# Antibody swaps against bacterial acylphosphatase

Target, bacterial acylphosphatase: MSQDAEFRRYQVSGRVQGVFFRVSTAERASSLGLSGRVKNLANGRVEIVAFGDPDKLGLLEAWLHQGPPSARVDSVTAEEISAESAGDLVPGRFLAC

Starting Fv, numbered sequentially along each chain: VH: EVQLVQSGAEVKKPGASVKVSCKASGYTFTDYFIHWVRQAPGQGLEWIGGIFPEDGVTFYRRKFQGRVTMTADTSTSTVYMELSSLRSEDTAVYYCARTMDSYDYPMYWGQGTLVTVSS VL: DVQVTQSPSSLSASVGDRVTITCRSSESLGRGFEFNIVSWYLHKPGKAPQLLIYEVSNRASGVPDRFSGSGSGTDFTLTISSLQPEDFATYYCQQLLYYSGTFGQGTKVEIK

Every structure and outcome here comes from computation, and none reflects a measured affinity.

## Step 1: H:D104E

The swap H:D104E in CDR-H3 brings a large predicted gain (H: and L: mark the heavy and light chains, and target residues have no prefix). The aspartate lies against G18 and F20, hydrogen-bonds to the backbone of V19 and F20, and forms a salt bridge with R22. Glutamate keeps all of this and adds a hydrogen bond to the G18 backbone. Its extra methylene probably lets the carboxylate settle more fully into this loop while still reaching R22. The variant becomes the incumbent, the design on which further swaps are made.

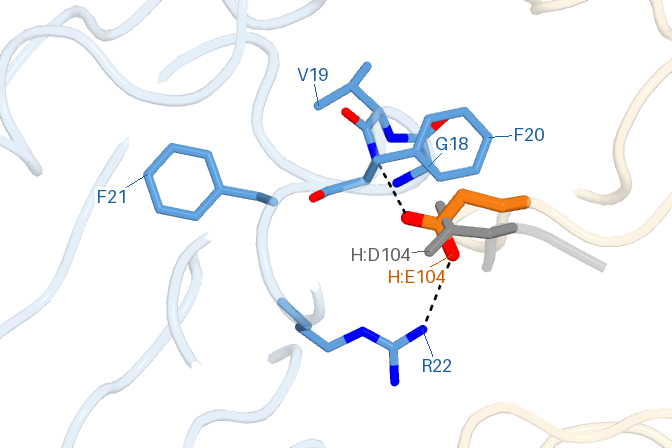
H:D104E beside target residues G18 to R22, with the old side chain gray, the new one orange and the target blue. Here and below, any dashes link polar atoms that lie close in one sampled model; some don't hold up in repeat predictions, and the text doesn't count them.

## Step 2: L:Y99R

With L:Y99R in CDR-L3, predicted binding is about the same, and the incumbent stays. Tyrosine rests on F20 and P68 and hydrogen-bonds to S24, whereas arginine only grazes S24. Either the tyrosine's contacts contribute little, or changes elsewhere, such as L:E34 meeting L95, offset their loss.

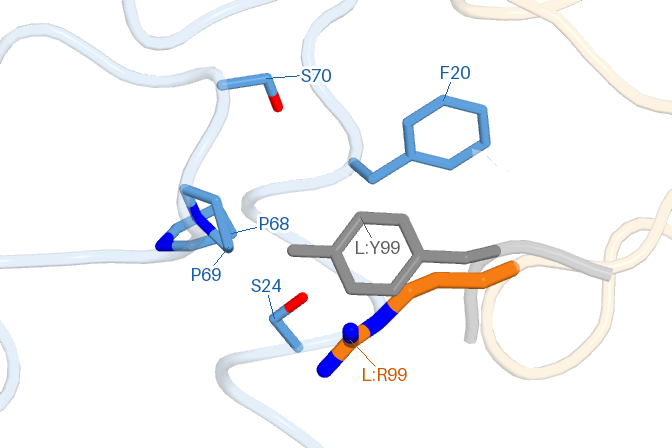
L:Y99R near target residues F20, S24 and P68.

## Step 3: L:E55H

Predicted affinity falls with L:E55H in CDR-L2, so the swap is dropped. Glutamate forms a salt bridge with R22, the arginine that H:E104 also engages. Histidine, which is mostly uncharged, touches C97 instead. That contact seems a poor substitute for a charge pair.

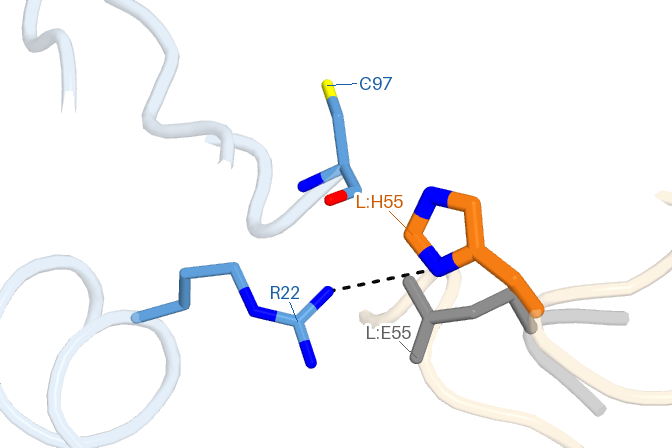
L:E55H with target residues R22 and C97.

## Step 4: H:F59Q

H:F59Q in CDR-H2 is predicted to strengthen binding, and it joins the incumbent. Phenylalanine simply leans on S70, while glutamine hydrogen-bonds to it and also lies against F20. A flexible amide may suit this mixed surface better, since it can serve a polar neighbor while covering part of an aromatic ring.

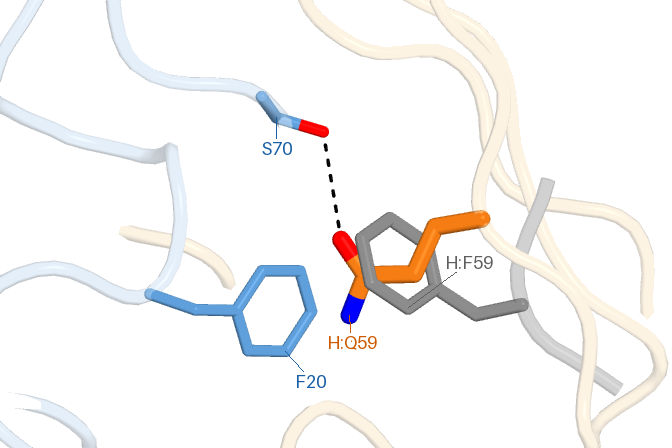
H:F59Q with target residues F20 and S70.

## Step 5: H:S102W and L:F35N

Together, H:S102W in CDR-H3 and L:F35N in CDR-L1 give a large predicted loss, and neither is kept. In the incumbent, the serine hydrogen-bonds to Q17 and, through its backbone, to G18 and N40. The phenylalanine covers V23. The variant cannot be placed reliably on the target, so its contacts are unknown. Tryptophan may crowd the loop, or asparagine may give up useful nonpolar contact, but the effects cannot be separated.

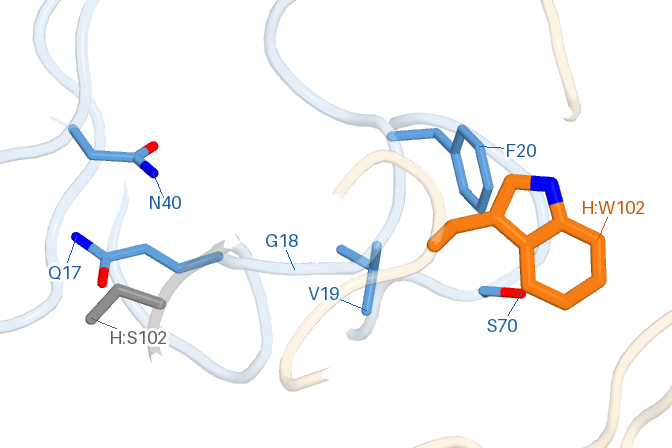
H:S102W, superimposed on the incumbent's pose, near target residues Q17, G18 and N40.

## Step 6: L:F35Y

L:F35Y leaves predicted affinity essentially unchanged and is not adopted. Tyrosine preserves the contact with V23 and adds packing and a hydrogen bond with E27. However, L:Y98 trades E27 for P69, and L:Y99 loses packing against S24 and P68. These shifts may cancel the benefit of the new bond.

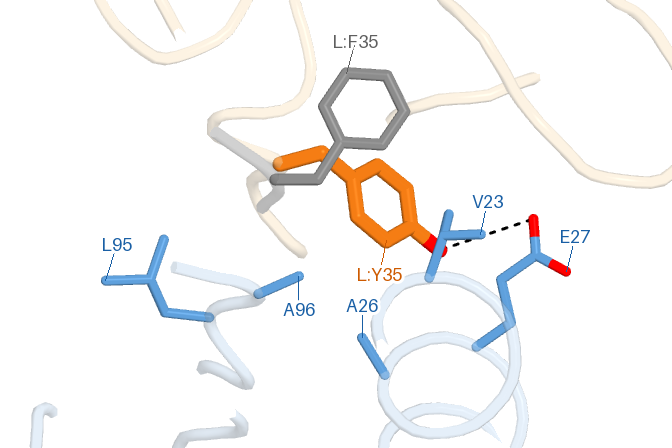
L:F35Y near target residues V23, A26 and E27.

## Step 7: H:T99S

H:T99S in CDR-H3 is computed to be neutral, and the incumbent keeps threonine. Neither side chain makes lasting contact with the target, which may be why removing a methyl group matters so little. H:E104 does lose its hydrogen bond to G18, a caution against crediting step 1 to that bond alone.

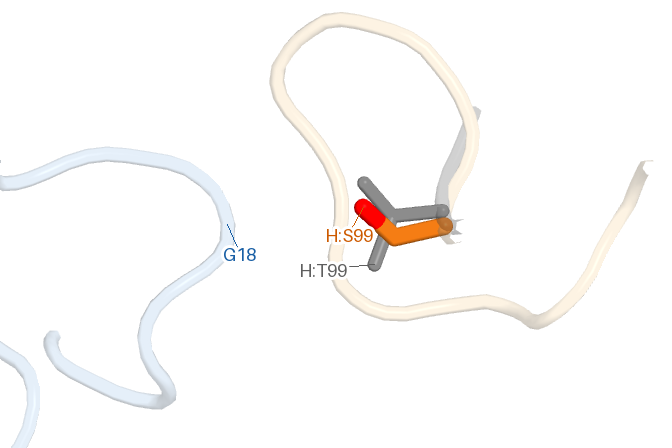
H:T99S with target residue G18.

## Step 8: H:E104T

Predicted affinity falls sharply with H:E104T, so glutamate stays. Threonine still touches G18 and F20 and bonds to the F20 backbone, but it loses the hydrogen bonds to G18 and V19 and the salt bridge with R22. The backbone bonds from L:E34 and L:N36 to A96 also disappear. Across aspartate, glutamate and threonine, the pattern suggests that this site rewards both negative charge and reach.

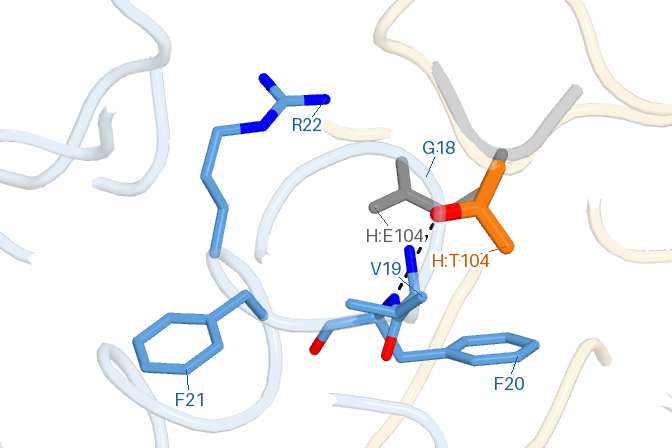
H:E104T beside target residues G18 to R22.

## Step 9: L:L97H

L:L97H in CDR-L3 makes no clear difference to predicted binding and is set aside. Leucine has no persistent target contact here, and histidine merely brushes V23 and E27 on the helix. L:Y99 again loses packing against S24 and P68 without evident cost.

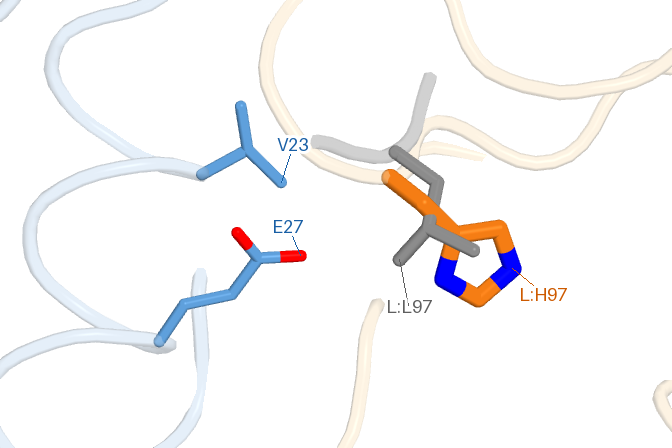
L:L97H with target residues V23 and E27.

## Step 10: H:V57L

The CDR-H2 swap H:V57L is computed to be unfavorable, and valine remains. Both residues sit against P69, so the local contacts do not explain the result. Leucine's greater length may nudge the whole binder: H:E104 loses packing with V19 and L:Y98 with E27, although other contacts form.

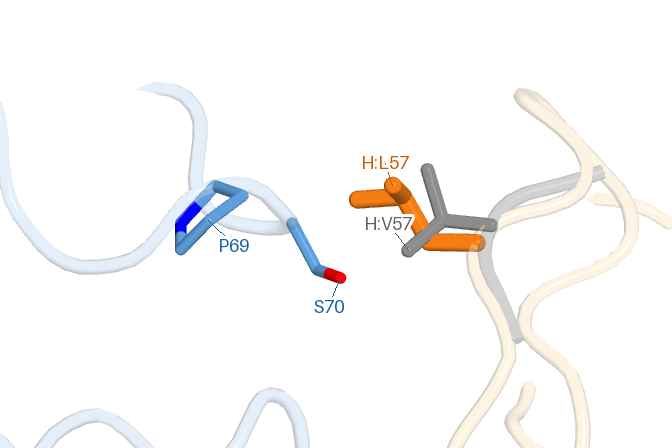
H:V57L near target residues P69 and S70, with the incumbent superimposed on the variant's pose.

## Step 11: H:F33E and L:E55Q

Predicted binding is much weaker when H:F33E in CDR-H1 is combined with L:E55Q, and both are discarded. The incumbent's phenylalanine contacts F20 and S70, and its L:E55 pairs with R22. No dependable arrangement emerges for the variant complex. Placing a charge beside nonpolar F20 and neutralizing a partner of R22 are both plausible causes.

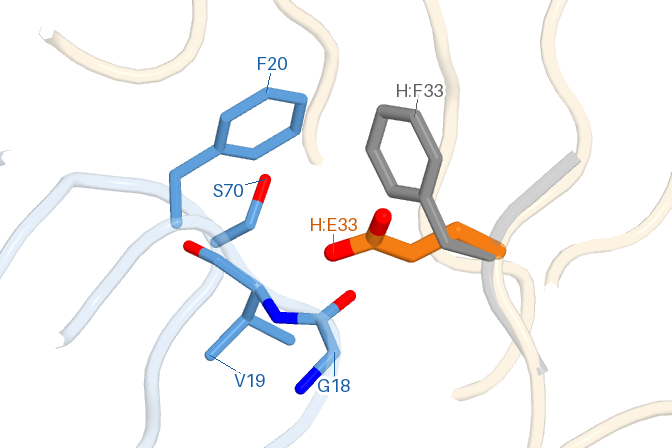
H:F33E, overlaid on the incumbent's pose, near target residues F20 and S70.

## Step 12: H:S102A and L:F33Y

Predicted affinity holds level with H:S102A and the CDR-L1 swap L:F33Y, so the incumbent stands. Alanine loses the hydrogen bond to Q17 but retains the backbone bonds to G18 and N40. Tyrosine keeps the phenylalanine's contacts with E27 and S30 and exchanges A26 for F94. Unless the swaps offset each other, the hydroxyl of H:S102 appears dispensable.

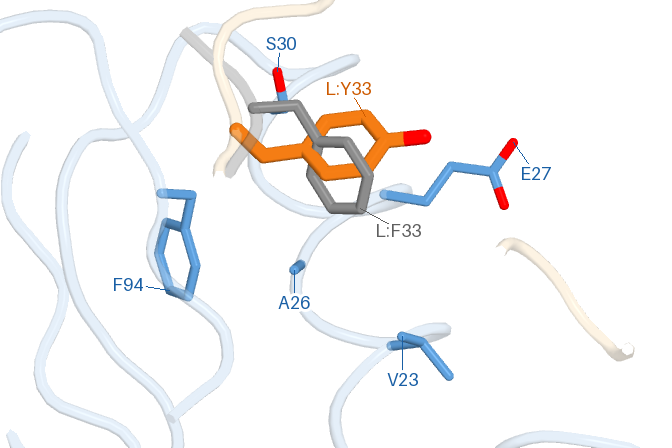
L:F33Y near target residues A26, E27, S30 and F94.

## Step 13: H:Y103S and L:F35D

Pairing H:Y103S in CDR-H3 with L:F35D is predicted to weaken binding, and neither is carried forward. Serine replaces the tyrosine's packing against R22 with a hydrogen bond. Aspartate gives up the phenylalanine's contact with V23 and scarcely reaches L95. Nearby, H:S102 loses its bonds to Q17 and G18. Each swap removes a broad aromatic surface, and either could account for the loss.

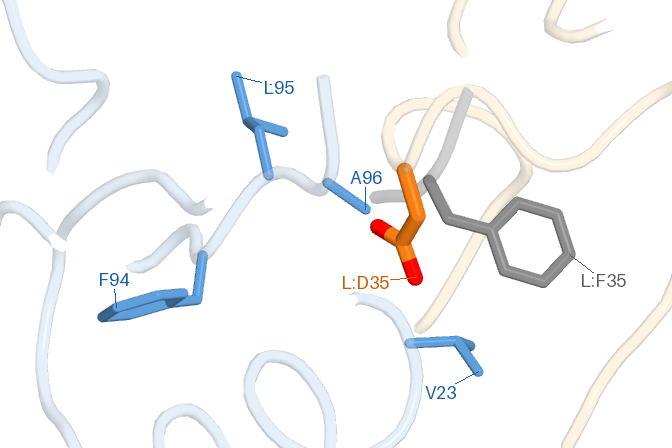
L:F35D near target residues V23, F94, L95 and A96.

## Step 14: L:Y98F

L:Y98F in CDR-L3 yields neither a predicted gain nor a loss, and tyrosine is retained. Without its hydroxyl, the ring contacts P68 and P69 instead of E27. Its neighbor L:Y99 loses those same prolines, so one ring seems to take over the other's role.

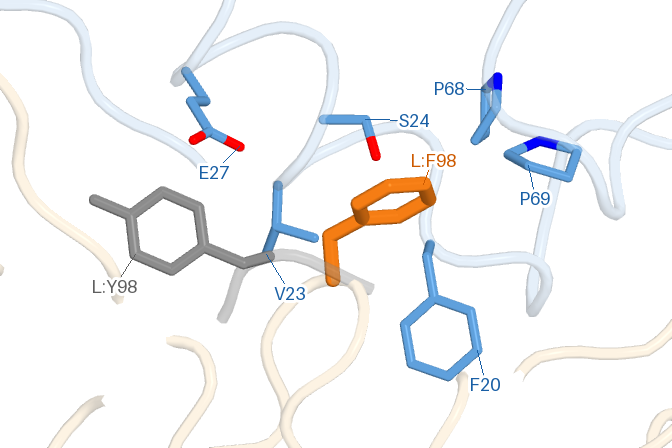
L:Y98F near target residues E27, P68 and P69.

## Step 15: L:F33V and L:I37F

Predicted affinity rises with the CDR-L1 swaps L:F33V and L:I37F, and both enter the incumbent. Valine gives up the contacts that L:F33 makes with A26, E27 and S30. Meanwhile, L:F37 keeps the isoleucine's contacts with R22 and A96 and extends to V23 and A26.

The rest of the loop adjusts: L:F35 meets E27 and L:N36 gains packing and a hydrogen bond at A96, while L:G32 and L:E34 lose backbone bonds to F94. The larger ring may better fill the space between the target's helix and strand, or valine may free the loop to settle. Neither swap is tested alone, so the credit belongs to the pair.

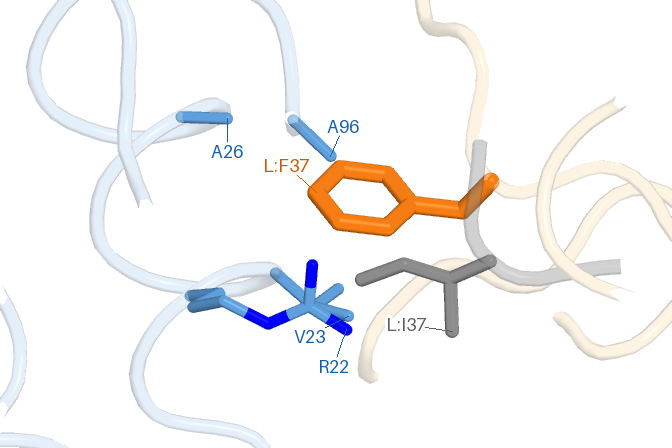
L:I37F with target residues R22, V23, A26 and A96.

## Step 16: H:Q59F and L:L96S

A large predicted loss follows H:Q59F combined with L:L96S in CDR-L3, and the incumbent is unchanged. Glutamine and leucine both lie against F20, and neither replacement holds a lasting target contact. Uncovering that ring is a likely cause. The result agrees with the preference for glutamine in step 4, though the serine's share is unknown.

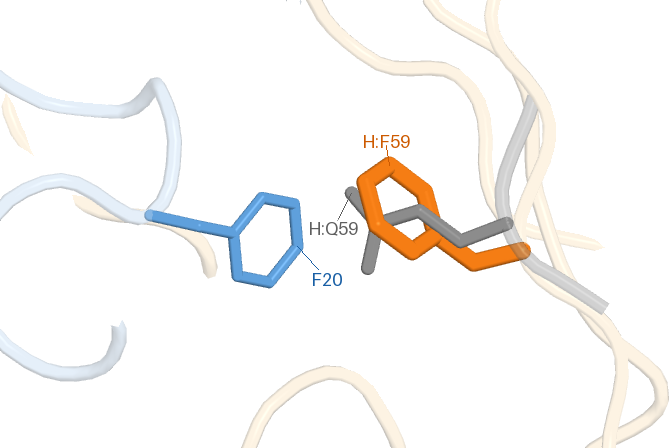
H:Q59F with target residue F20.

## Step 17: H:D55Y and L:L96F

H:D55Y in CDR-H2, together with L:L96F, is computed to be strongly unfavorable, and both are rejected. Tyrosine loses the aspartate's salt bridge and only skims R15. Phenylalanine contacts F20 as leucine does, but L:N36 loses packing with L95 and A96, and L:F37 with A26. The missing charge pair, a bulkier ring disturbing the light chain's fit, or both may be responsible.

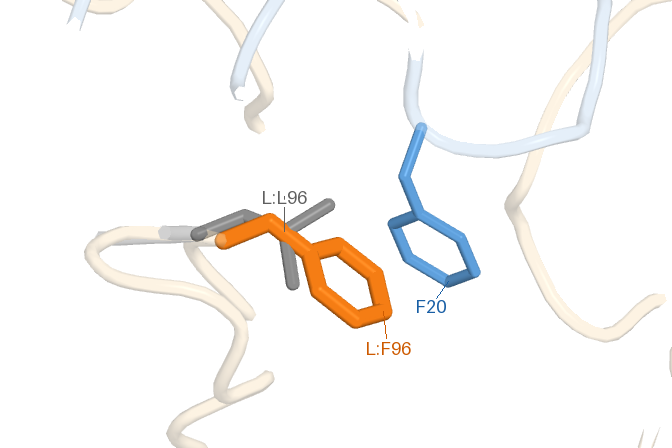
L:L96F with target residue F20.

## The design with H:F59Q, H:D104E, L:F33V and L:I37F

The best design carries the swaps from steps 1, 4 and 15. Its predicted binding is much stronger than that of the starting Fv, and its interface is modelled with confidence.

Final sequence: VH: EVQLVQSGAEVKKPGASVKVSCKASGYTFTDYFIHWVRQAPGQGLEWIGGIFPEDGVTQYRRKFQGRVTMTADTSTSTVYMELSSLRSEDTAVYYCARTMDSYEYPMYWGQGTLVTVSS VL: DVQVTQSPSSLSASVGDRVTITCRSSESLGRGVEFNFVSWYLHKPGKAPQLLIYEVSNRASGVPDRFSGSGSGTDFTLTISSLQPEDFATYYCQQLLYYSGTFGQGTKVEIK

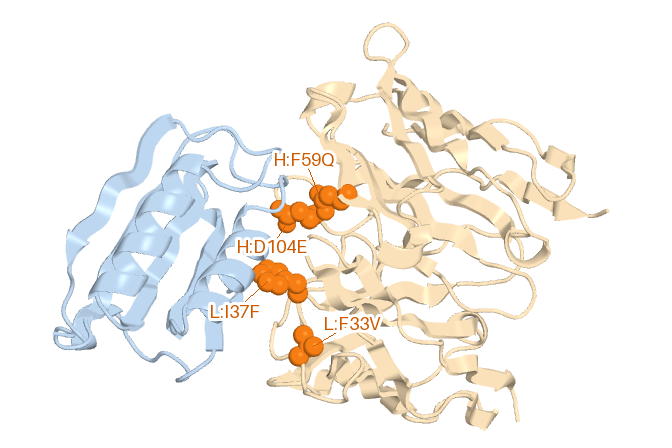
The final complex, with the target pale blue, the binder pale orange and the side chains that differ from the start as orange spheres.

## What this target wants from a binder

The predictions favor acidic side chains facing the target's arginines. The clearest case is H:E104, long enough to bind the backbone from G18 to F20 while pairing with R22. L:E55 gives R22 another partner and is preferred to histidine. H:E54 and H:D55 pair with R15, and L:E34 with R93, although no single swap isolates their value.

Around F20, the favored design combines the nonpolar H:F33 and L:L96 with the amide of H:Q59, and compact H:V57 sits beside P69. Along the helix it places aromatic rings at H:Y103, L:F35 and L:F37, the last accompanied by the smaller L:V33. At H:102, a small residue such as serine or alanine preserves the backbone bonds to G18 and N40.

The predictions argue against removing the acids that face R22 or lengthening H:V57 to leucine. With less certainty, because the swaps come in pairs, they also disfavor losing H:D55, adding bulk at H:102, changing the size of L:L96, and replacing the rings of H:F33, H:Y103 or L:F35 with polar side chains. The swaps tried at H:99 and from L:97 to L:99 change little, so a new contact at those positions is not by itself a reason to expect stronger binding.